Engineer: The target is a bacterial uracil-DNA glycosylase-like domain-containing protein, with this sequence: MTYSVGFPPSATSDAKLLILGSLPGQRSLERQQYYAQPRNAFWTLMGSLFGFDAGACYVDRLRSLNARGVALWDVCASAHRPGSLDQRIELSTVRANDFERFFEMHPEIALIGFNGATAASLYQRLVLPRLSVRAAAIASRRLPSTSPAHASMTFAEKREKWRSALAPFLE

The starting design is a 75-residue minibinder: MRIIDIEIVVRYWDGKVKFHDLFVDADELDAAVAAIQDAARSSNRIEIANIFGYDDDTGDEEANKVVVGDPENAR

A model of the two together, with the target as the first chain:
């Protein structure tokens, strides 16, 4: 039995960019940390783009990211997922997070970056149709997954796609 | 020839939601998206339409547009 419950969002009140995954992976759930799988490129990528030490402890990495106006969350509040892979998420069991309230509390969010196709698809199917017009019109971009399962693209190629999409938020 | 999967999420003023997919050649993408935008803008019934385009092979996002309906049409 592999019912999973996602994390609360990590955001400052003045966050400008929201990065969304689908549902935390097994290692992240075990550690209670975003993107805790050692082979996930997320933290190396964020450190490279935003200019902080990706080797720092989790609390400091998260603070560095939040201080730059970046919020983290996932689409799923909970879901059944036998195994660890996003394609194993049982769609009929997904309960999405309350994004309307989140956007009300973080009115400066100007872009949503989807970390991978599953996050984008779940949001578009389960969240987007129920949002207010203002929230549904928030700009978004689907980005190549930082998961080690996404091996067809090199780190440099992923970095360039993320850099290009997030350019307005990079210093 | 690269193929783009266009995915459209439409909400109408009456609360109905429709999902549409279609496939186009990549060199026709801009024209197809423009036609969808024009149709959505001309509709009295659409509250909001989100239009996404993804390369069918790589998954790369090739289009991302939104059309917001005129609130006067809600009557």
């Amino acid at each position: 039995m592999t019912y999973s419950v996602g994390f609360p969002p990590s955001a400052t009140s003045d966050a400008k960019l929201l990065i969304l995954g689908s549902l935390p992976g097994q290692r992240s759930l075990e550690r209670q940390q975003y993107y805790a799988q050692p082979r996930n490129a997320f933290w190396t990528l964020m450190g490279s783009l935003f200019g902080f030490d990706a080797g720092a402890c989790y609390v400091d990495r998260l603070r560095s990211l939040n201080a730059r106006g970046v919020a983290l969350w996932d689409v799923c509040a909970s879901a059944h997922r036998p195994g660890s892979l996003d394609q194993r998420i049982e769609l009929s069991t997904v309960r999405a997070n309350d994004f309307e309230r989140f956007f009300e509390m973080h009115p400066e969010i100007a872009l949503i970056g989807f970390n991978g196709a599953t996050a984008a698809s779940l949001y578009q199917r389960l969240v987007l149709p129920r949002l207010s017009v203002r929230a549904a019109a928030i700009a978004s971009r689907r980005l190549p997954s930082t998961s080690p399962a996404h091996a067809s693209m090199t780190f440099a190629e992923k970095r360039e796609k993320w850099r290009s999409a997030l350019a307005p938020f990079l210093e | 020839m690269r193929i783009i999967d266009i995915e459209i999420v439409v909400r109408y003023w009456d609360g109905k939601v429709k999902f549409h997919d279609l496939f186009v050649d990549a060199d026709e993408l801009d024209a197809a998206v423009a036609a969808i935008q024009d149709a959505a803008r001309s509709s009295n019934r659409i509250e909001i339409a989100n239009i996404f385009g993804y390369d069918d092979d790589t998954g790369d996002e090739e289009a991302n547009k939104v059309v917001v309906g005129d609130p006067e049409n809600a009557r």

How does it sit?

Analyst: Every structure and binding change here is a computational prediction, not an observation. The binder lays a four-stranded sheet against the target's helices and an adjoining strand. Its Val9, Val17, Phe19 and Phe52 cover the patch around target Gln124, Arg125, Leu128 and Pro129, while Glu47, Ile48, Val66 and Val68 lie against Val133, Ala136 and Ala137. Arg11, Asn50, Tyr54, Asn64 and the loop from Gly59 to Glu61 supply polar contacts. Any residue numbered above 100 is the target's.

Engineer: Is the design with arginine 11 to tyrosine and tyrosine 54 to phenylalanine predicted to bind more strongly?

Analyst: No, it appears to bind far more weakly, and has no reliable pose. Arg11, on the first strand, hydrogen bonds to the backbone of target Pro129 and Leu131, which a rigid tyrosine is unlikely to reproduce. Tyr54, on the third, rests on Arg142 and hydrogen bonds to Gln124; phenylalanine lacks the necessary hydroxyl. Either loss could be responsible.

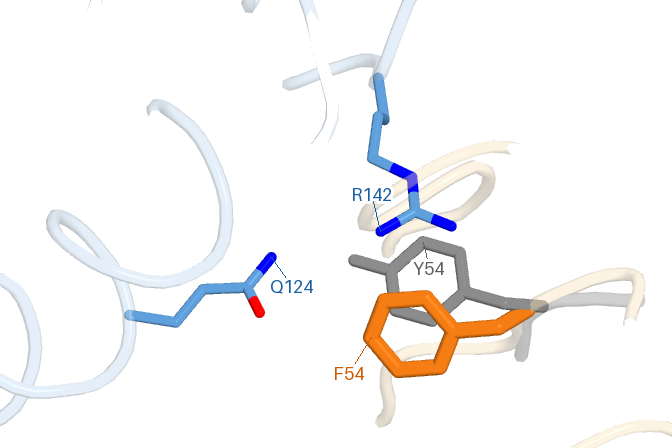
Tyrosine 54 to phenylalanine, laid onto the earlier pose near Gln124 and Arg142, with the old side chain gray, the new one orange and target residues blue. Throughout, dashed lines are the polar contacts of just the one model drawn; the text counts only contacts that most of the models share.

Engineer: Do phenylalanine 52 to asparagine and valine 66 to phenylalanine favour binding or disfavour it?

Analyst: They strongly disfavour it in the prediction, which settles on no clear placement. Phe52, on the third strand, covers target Gln124 and Leu128, and a small polar asparagine would leave that surface exposed. On the fourth strand, Val66 meets Ala137, where a ring may be too bulky.

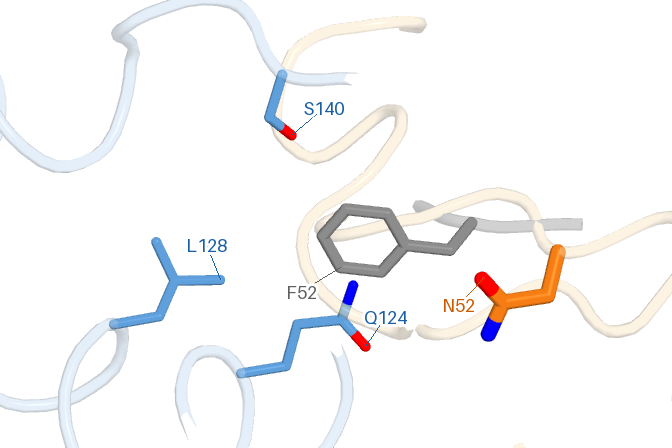
Phenylalanine 52 to asparagine, overlaid on the earlier pose beside target Gln124, Leu128 and Ser140.

Engineer: Do glutamate 47 to proline and glutamate 61 to glutamine cost us anything?

Analyst: Yes, much of the predicted binding is lost, along with any dependable pose. Glu47 lies against target Val133, and proline could distort its strand. Glu61 rests on Arg141 and Arg142 and hydrogen bonds to the latter's backbone. Glutamine keeps the shape but drops a negative charge that probably suits those arginines.

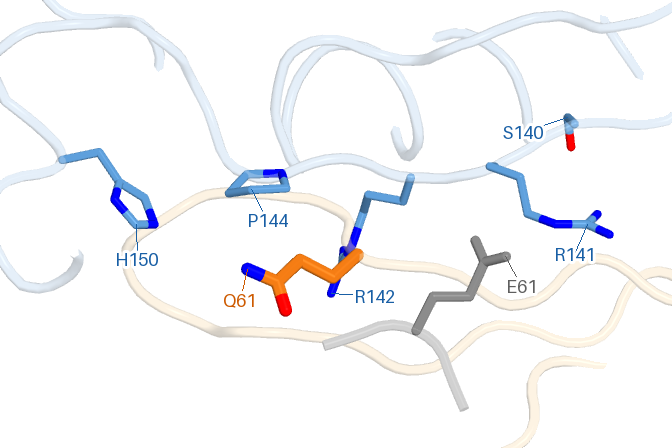
Glutamate 61 to glutamine, placed on the earlier pose near target Ser140, Arg141 and Arg142.

Engineer: Should asparagine 50 to histidine with aspartate 60 to glutamate be considered a gain-of-binding variant?

Analyst: Yes, it gains predicted binding and becomes the best design so far, so both replacements carry forward. On the third strand, His50 keeps asparagine's contact with target Leu128 and hydrogen bond to the Ala136 backbone, and its ring also presses against Ala136. In the loop, Asp60's salt bridge to Lys161 gives way to Glu60 merely grazing Lys161 and Met153. Val9 also slips off Leu128, Ile48 off Val133 and Val66 off Ala137, so the contacts explain the gain only partly.

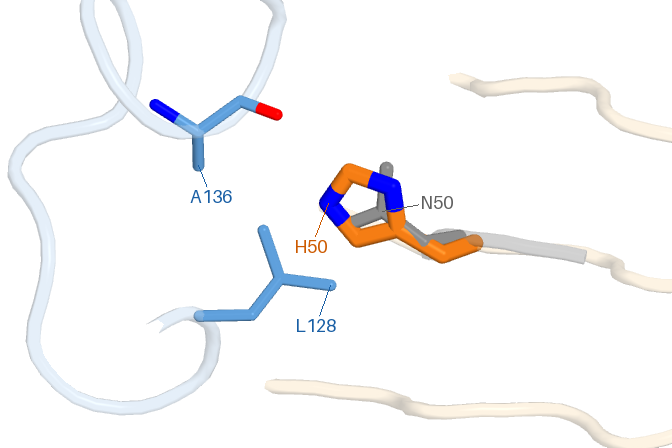
Asparagine 50 to histidine, with target Leu128 and Ala136.

Engineer: Do arginine 11 to glutamate, tyrosine 54 to lysine and glutamate 61 to proline hurt binding?

Analyst: Yes, they are predicted to hurt it badly, leaving the binder's position uncertain. Glutamate cannot donate Arg11's hydrogen bonds to the target backbone. Lysine puts a positive charge where Tyr54 rested on Arg142, and proline removes Glu61's charge while stiffening the loop. Any of these could contribute.

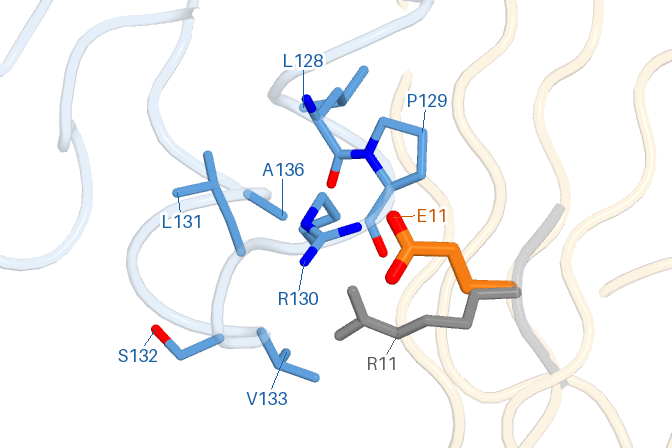
Arginine 11 to glutamate, superimposed on the earlier pose near target Pro129, Arg130 and Leu131.

Engineer: Should I expect phenylalanine 19 to valine and glutamate 47 to serine to leave binding intact, or change it?

Analyst: Expect a large change for the worse, with no trustworthy pose. Phe19, on the second strand, spreads over target Arg125 and Pro129, and Glu47 reaches Val133. Both replacements are shorter, so they probably give up packing.

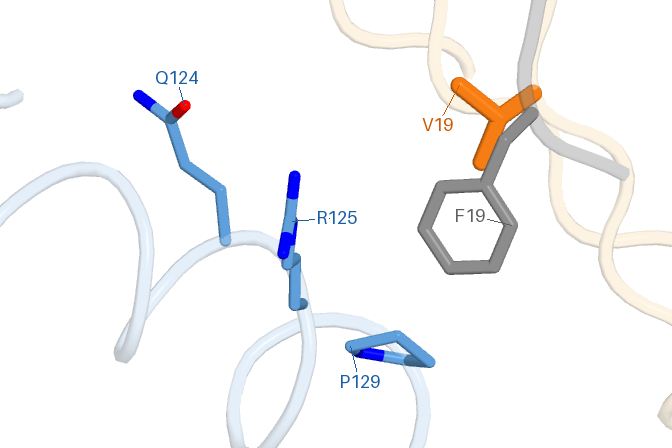
Phenylalanine 19 to valine, with target Gln124, Arg125 and Pro129.

Engineer: Is the design with arginine 11 to glutamine and histidine 50 to valine predicted to bind more strongly?

Analyst: No, it appears far weaker, and the model cannot place it with confidence. Glutamine can donate hydrogen bonds, but may fall short of target Pro129 and Leu131. Valine is a reasonable neighbour for Leu128, but its side chain cannot hydrogen bond to Ala136.

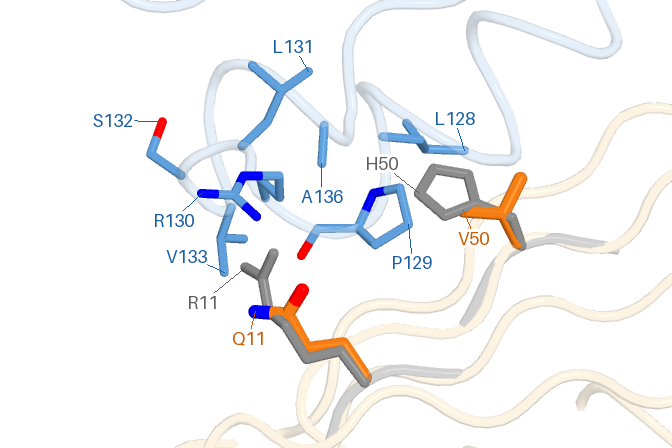
Arginine 11 to glutamine and histidine 50 to valine, laid onto the earlier pose near target Leu128, Pro129, Leu131 and Ala136.

Engineer: Do isoleucine 48 to leucine, glutamate 61 to isoleucine and valine 68 to isoleucine favour binding or disfavour it?

Analyst: They heavily disfavour predicted binding, and no convincing pose emerges. Ile48 meets target Ala136 and Val68 meets Val133; their replacements stay hydrophobic but alter the fit. Isoleucine at 61 is more drastic, putting a nonpolar group beside Arg141 and Arg142. I suspect that one, though it is not isolated.

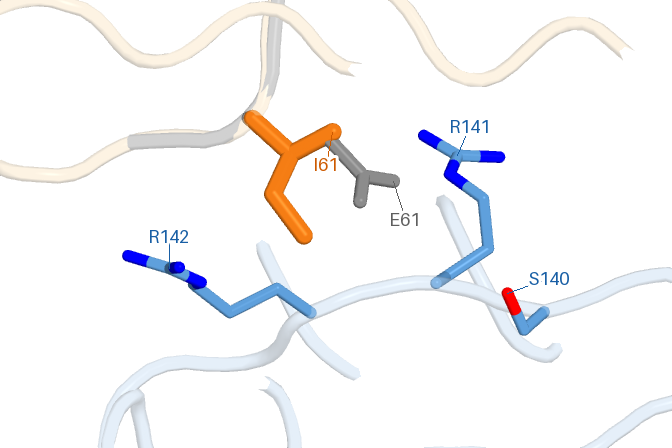
Glutamate 61 to isoleucine, overlaid on the earlier pose beside target Ser140, Arg141 and Arg142.

Engineer: Do aspartate 5 to lysine and histidine 50 to asparagine cost us anything?

Analyst: No cost; predicted binding holds about level, and neither replacement is kept. Position 5, on the first strand, has no lasting target contact either way. Asn50 retains Leu128 and the backbone hydrogen bond but stops packing against Ala136. Meanwhile Val9 regains Leu128, Ile48 regains Val133 and Val66 regains Ala137, which may compensate. Histidine's earlier contribution therefore remains uncertain.

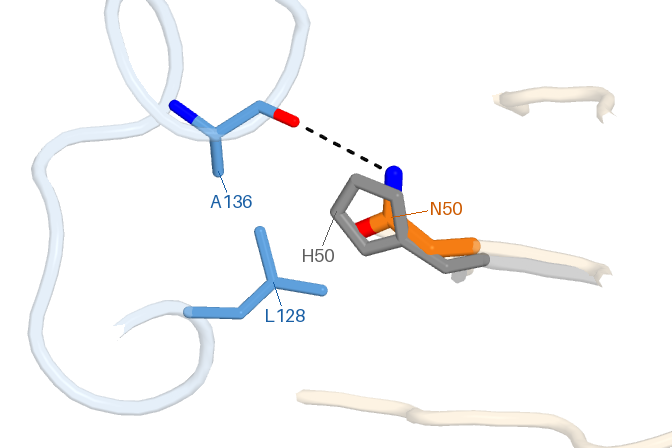
Histidine 50 to asparagine, with target Leu128 and Ala136.

Engineer: Should valine 9 to isoleucine with histidine 50 to asparagine be considered a gain-of-binding variant?

Analyst: No, it loses predicted binding. Val9, on the first strand, only brushes target Gln124 and Pro129, whereas the larger isoleucine packs against Gln124. Asn50 again gives up packing on Ala136 while keeping its hydrogen bond. Ile48 and Val66 recover their contacts, and Glu60 settles against Lys161, so the contacts do not readily explain the decline.

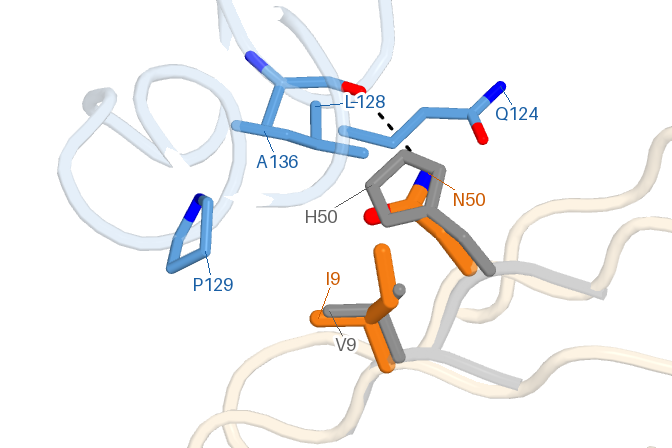
Histidine 50 to asparagine and valine 9 to isoleucine, with target Gln124, Leu128, Pro129 and Ala136.

Engineer: Do valine 9 to isoleucine and glutamate 62 to tyrosine hurt binding?

Analyst: No, they are predicted to help, and both enter the best design so far. Ile9 again turns a glancing contact into packing against target Gln124, now with His50 present. Position 62, on the fourth strand, has no persistent target contact before or after. Ile9 may work better alongside histidine, or Tyr62 may help indirectly.

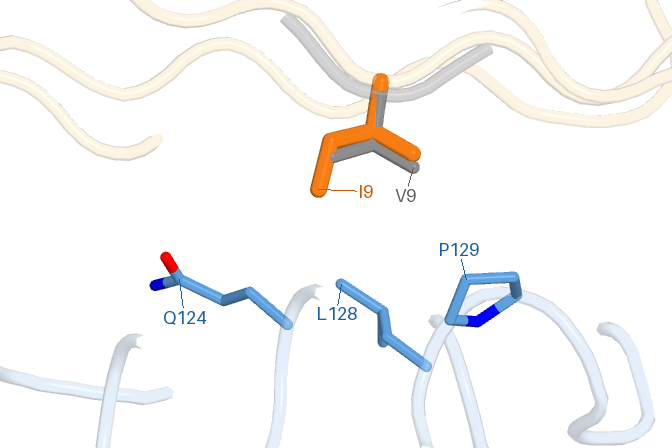
Valine 9 to isoleucine, with target Gln124, Leu128 and Pro129.

Engineer: Should I expect tyrosine 54 to leucine and glutamate 61 to arginine to leave binding intact, or change it?

Analyst: Expect it to change greatly for the worse. Leu54 loses the hydrogen bond to target Gln124 and scarcely reaches Arg142. Glu61, which in the best design so far also forms a salt bridge with Arg141, becomes an arginine with no stable contact, plausibly through charge repulsion. His50 loses its hydrogen bond too, and Val66 returning to Ala137 does not make up for all this.

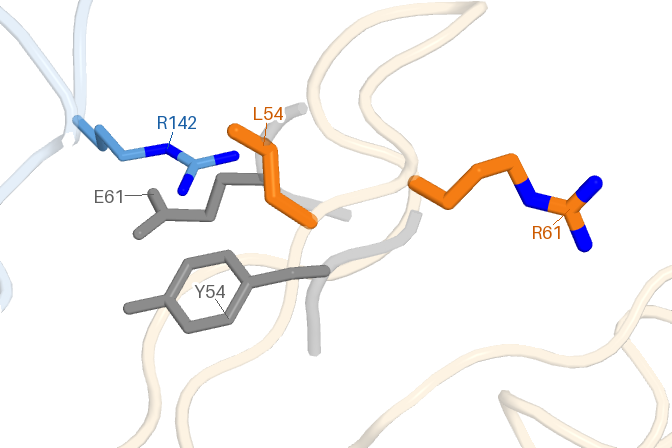
Glutamate 61 to arginine and tyrosine 54 to leucine near target Arg142, with the old binder laid onto the new pose.

Engineer: Is the design with phenylalanine 52 to serine, glycine 59 to tryptophan and glutamate 60 to tryptophan predicted to bind more strongly?

Analyst: No, it appears much weaker, with its docking unresolved. Serine would uncover target Gln124 and Leu128. Gly59 hydrogen bonds through its backbone to Arg142, and a tryptophan could crowd or reshape that loop. Tryptophan at 60 also removes the salt bridge that Glu60 makes with Lys161 in the best design so far.

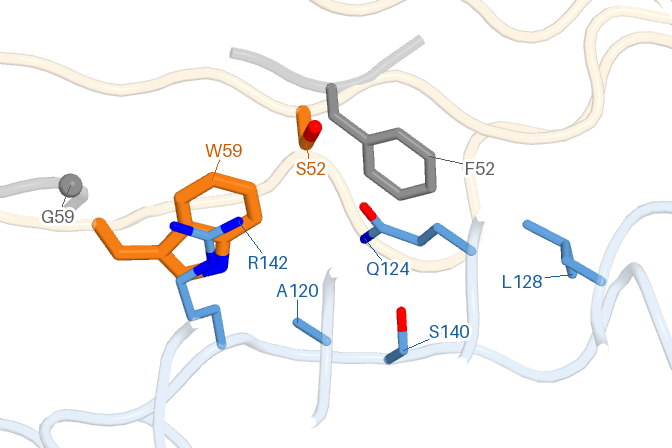
Glycine 59 to tryptophan and phenylalanine 52 to serine, placed on the earlier pose near target Gln124, Leu128 and Arg142.

Engineer: Do isoleucine 9 to valine and histidine 50 to asparagine favour binding or disfavour it?

Analyst: They disfavour it by a wide margin in the prediction. Position 9 trades target Gln124 for Leu128, Asn50 keeps Leu128 and the Ala136 hydrogen bond, and Ile48 and Val66 regain Val133 and Ala137. Those contacts hardly account for so large a drop. Since Tyr62 stays, the result suggests that Ile9, His50 or their pairing matters here.

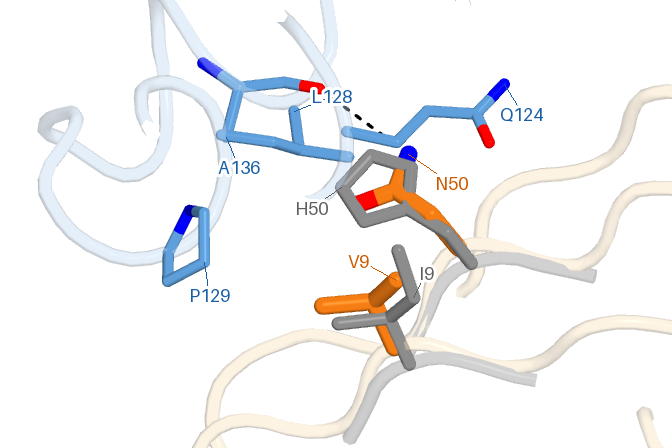
Histidine 50 to asparagine and isoleucine 9 to valine, with target Gln124, Leu128, Pro129 and Ala136.

Engineer: Do glutamate 7 to glutamine, aspartate 56 to alanine and valine 66 to threonine cost us anything?

Analyst: No, the design gains predicted binding, and all three are kept. Position 7, on the first strand, only skims target Gln124 before and after, as position 66 does Ala137. Loop position 56 stays without a steady contact, and His50 loses its hydrogen bond to Ala136. The design sheds some negative charge, but the contacts leave the gain unexplained.

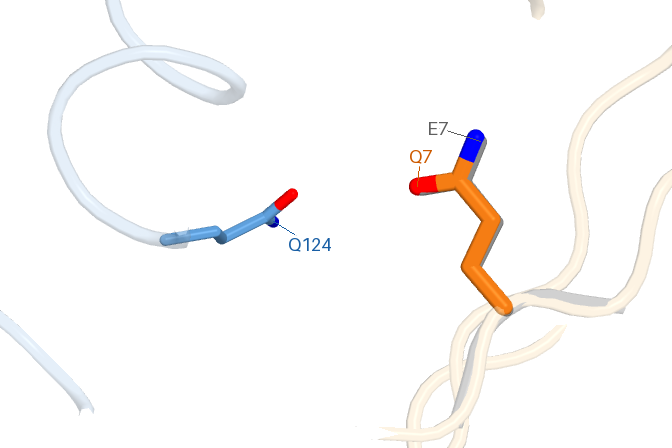
Glutamate 7 to glutamine, with target Gln124.

Engineer: Which design is best overall?

Analyst: That last one, which has a confidently modelled interface and is predicted to bind far better than the start. It carries Gln7, Ile9, His50, Ala56, Glu60, Tyr62 and Thr66.

Its sequence is: MRIIDIQIIVRYWDGKVKFHDLFVDADELDAAVAAIQDAARSSNRIEIAHIFGYDADTGEEYANKTVVGDPENAR

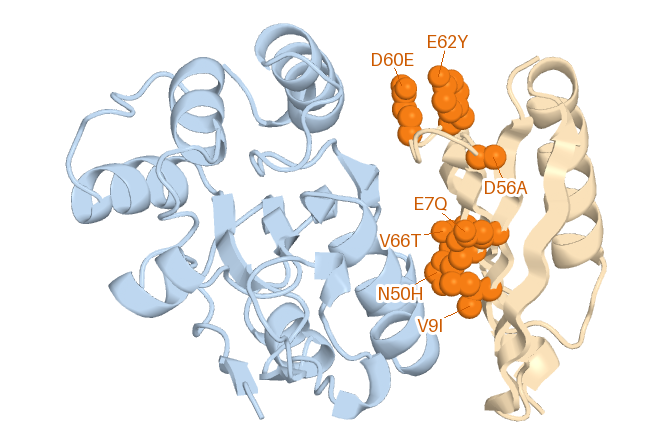
The whole final complex, with the target pale blue, the binder pale orange and side chains that differ from the start as orange spheres.

Engineer: What does this target want from a binder?

Analyst: The predictions favour a sheet that covers its helical patch with nonpolar and aromatic side chains: Phe19 and Val17 at target Pro129, Phe52 across Gln124 and Leu128, Ile48 at Ala136 and Ala137, and Val68 at Val133, beside the long side chain of Glu47. They also favour Ile9 against Gln124 together with His50 against Leu128 and Ala136.

Around that packing, they favour a long hydrogen bond donor, Arg11, for the backbone of Pro129 and Leu131, a hydroxyl-bearing ring, Tyr54, between Gln124 and Arg142, and a polar Asn64 at Ser140. In the loop, they favour glycine at 59 and acidic residues at 60 and 61, facing Lys161, Arg141 and Arg142.

The changes to avoid are shrinking the phenylalanines, replacing Arg11 or Tyr54, removing or reversing the charge at 61, and adding prolines or bulky rings to that loop. Because the replacements always come in groups, each warning about a single position remains an inference.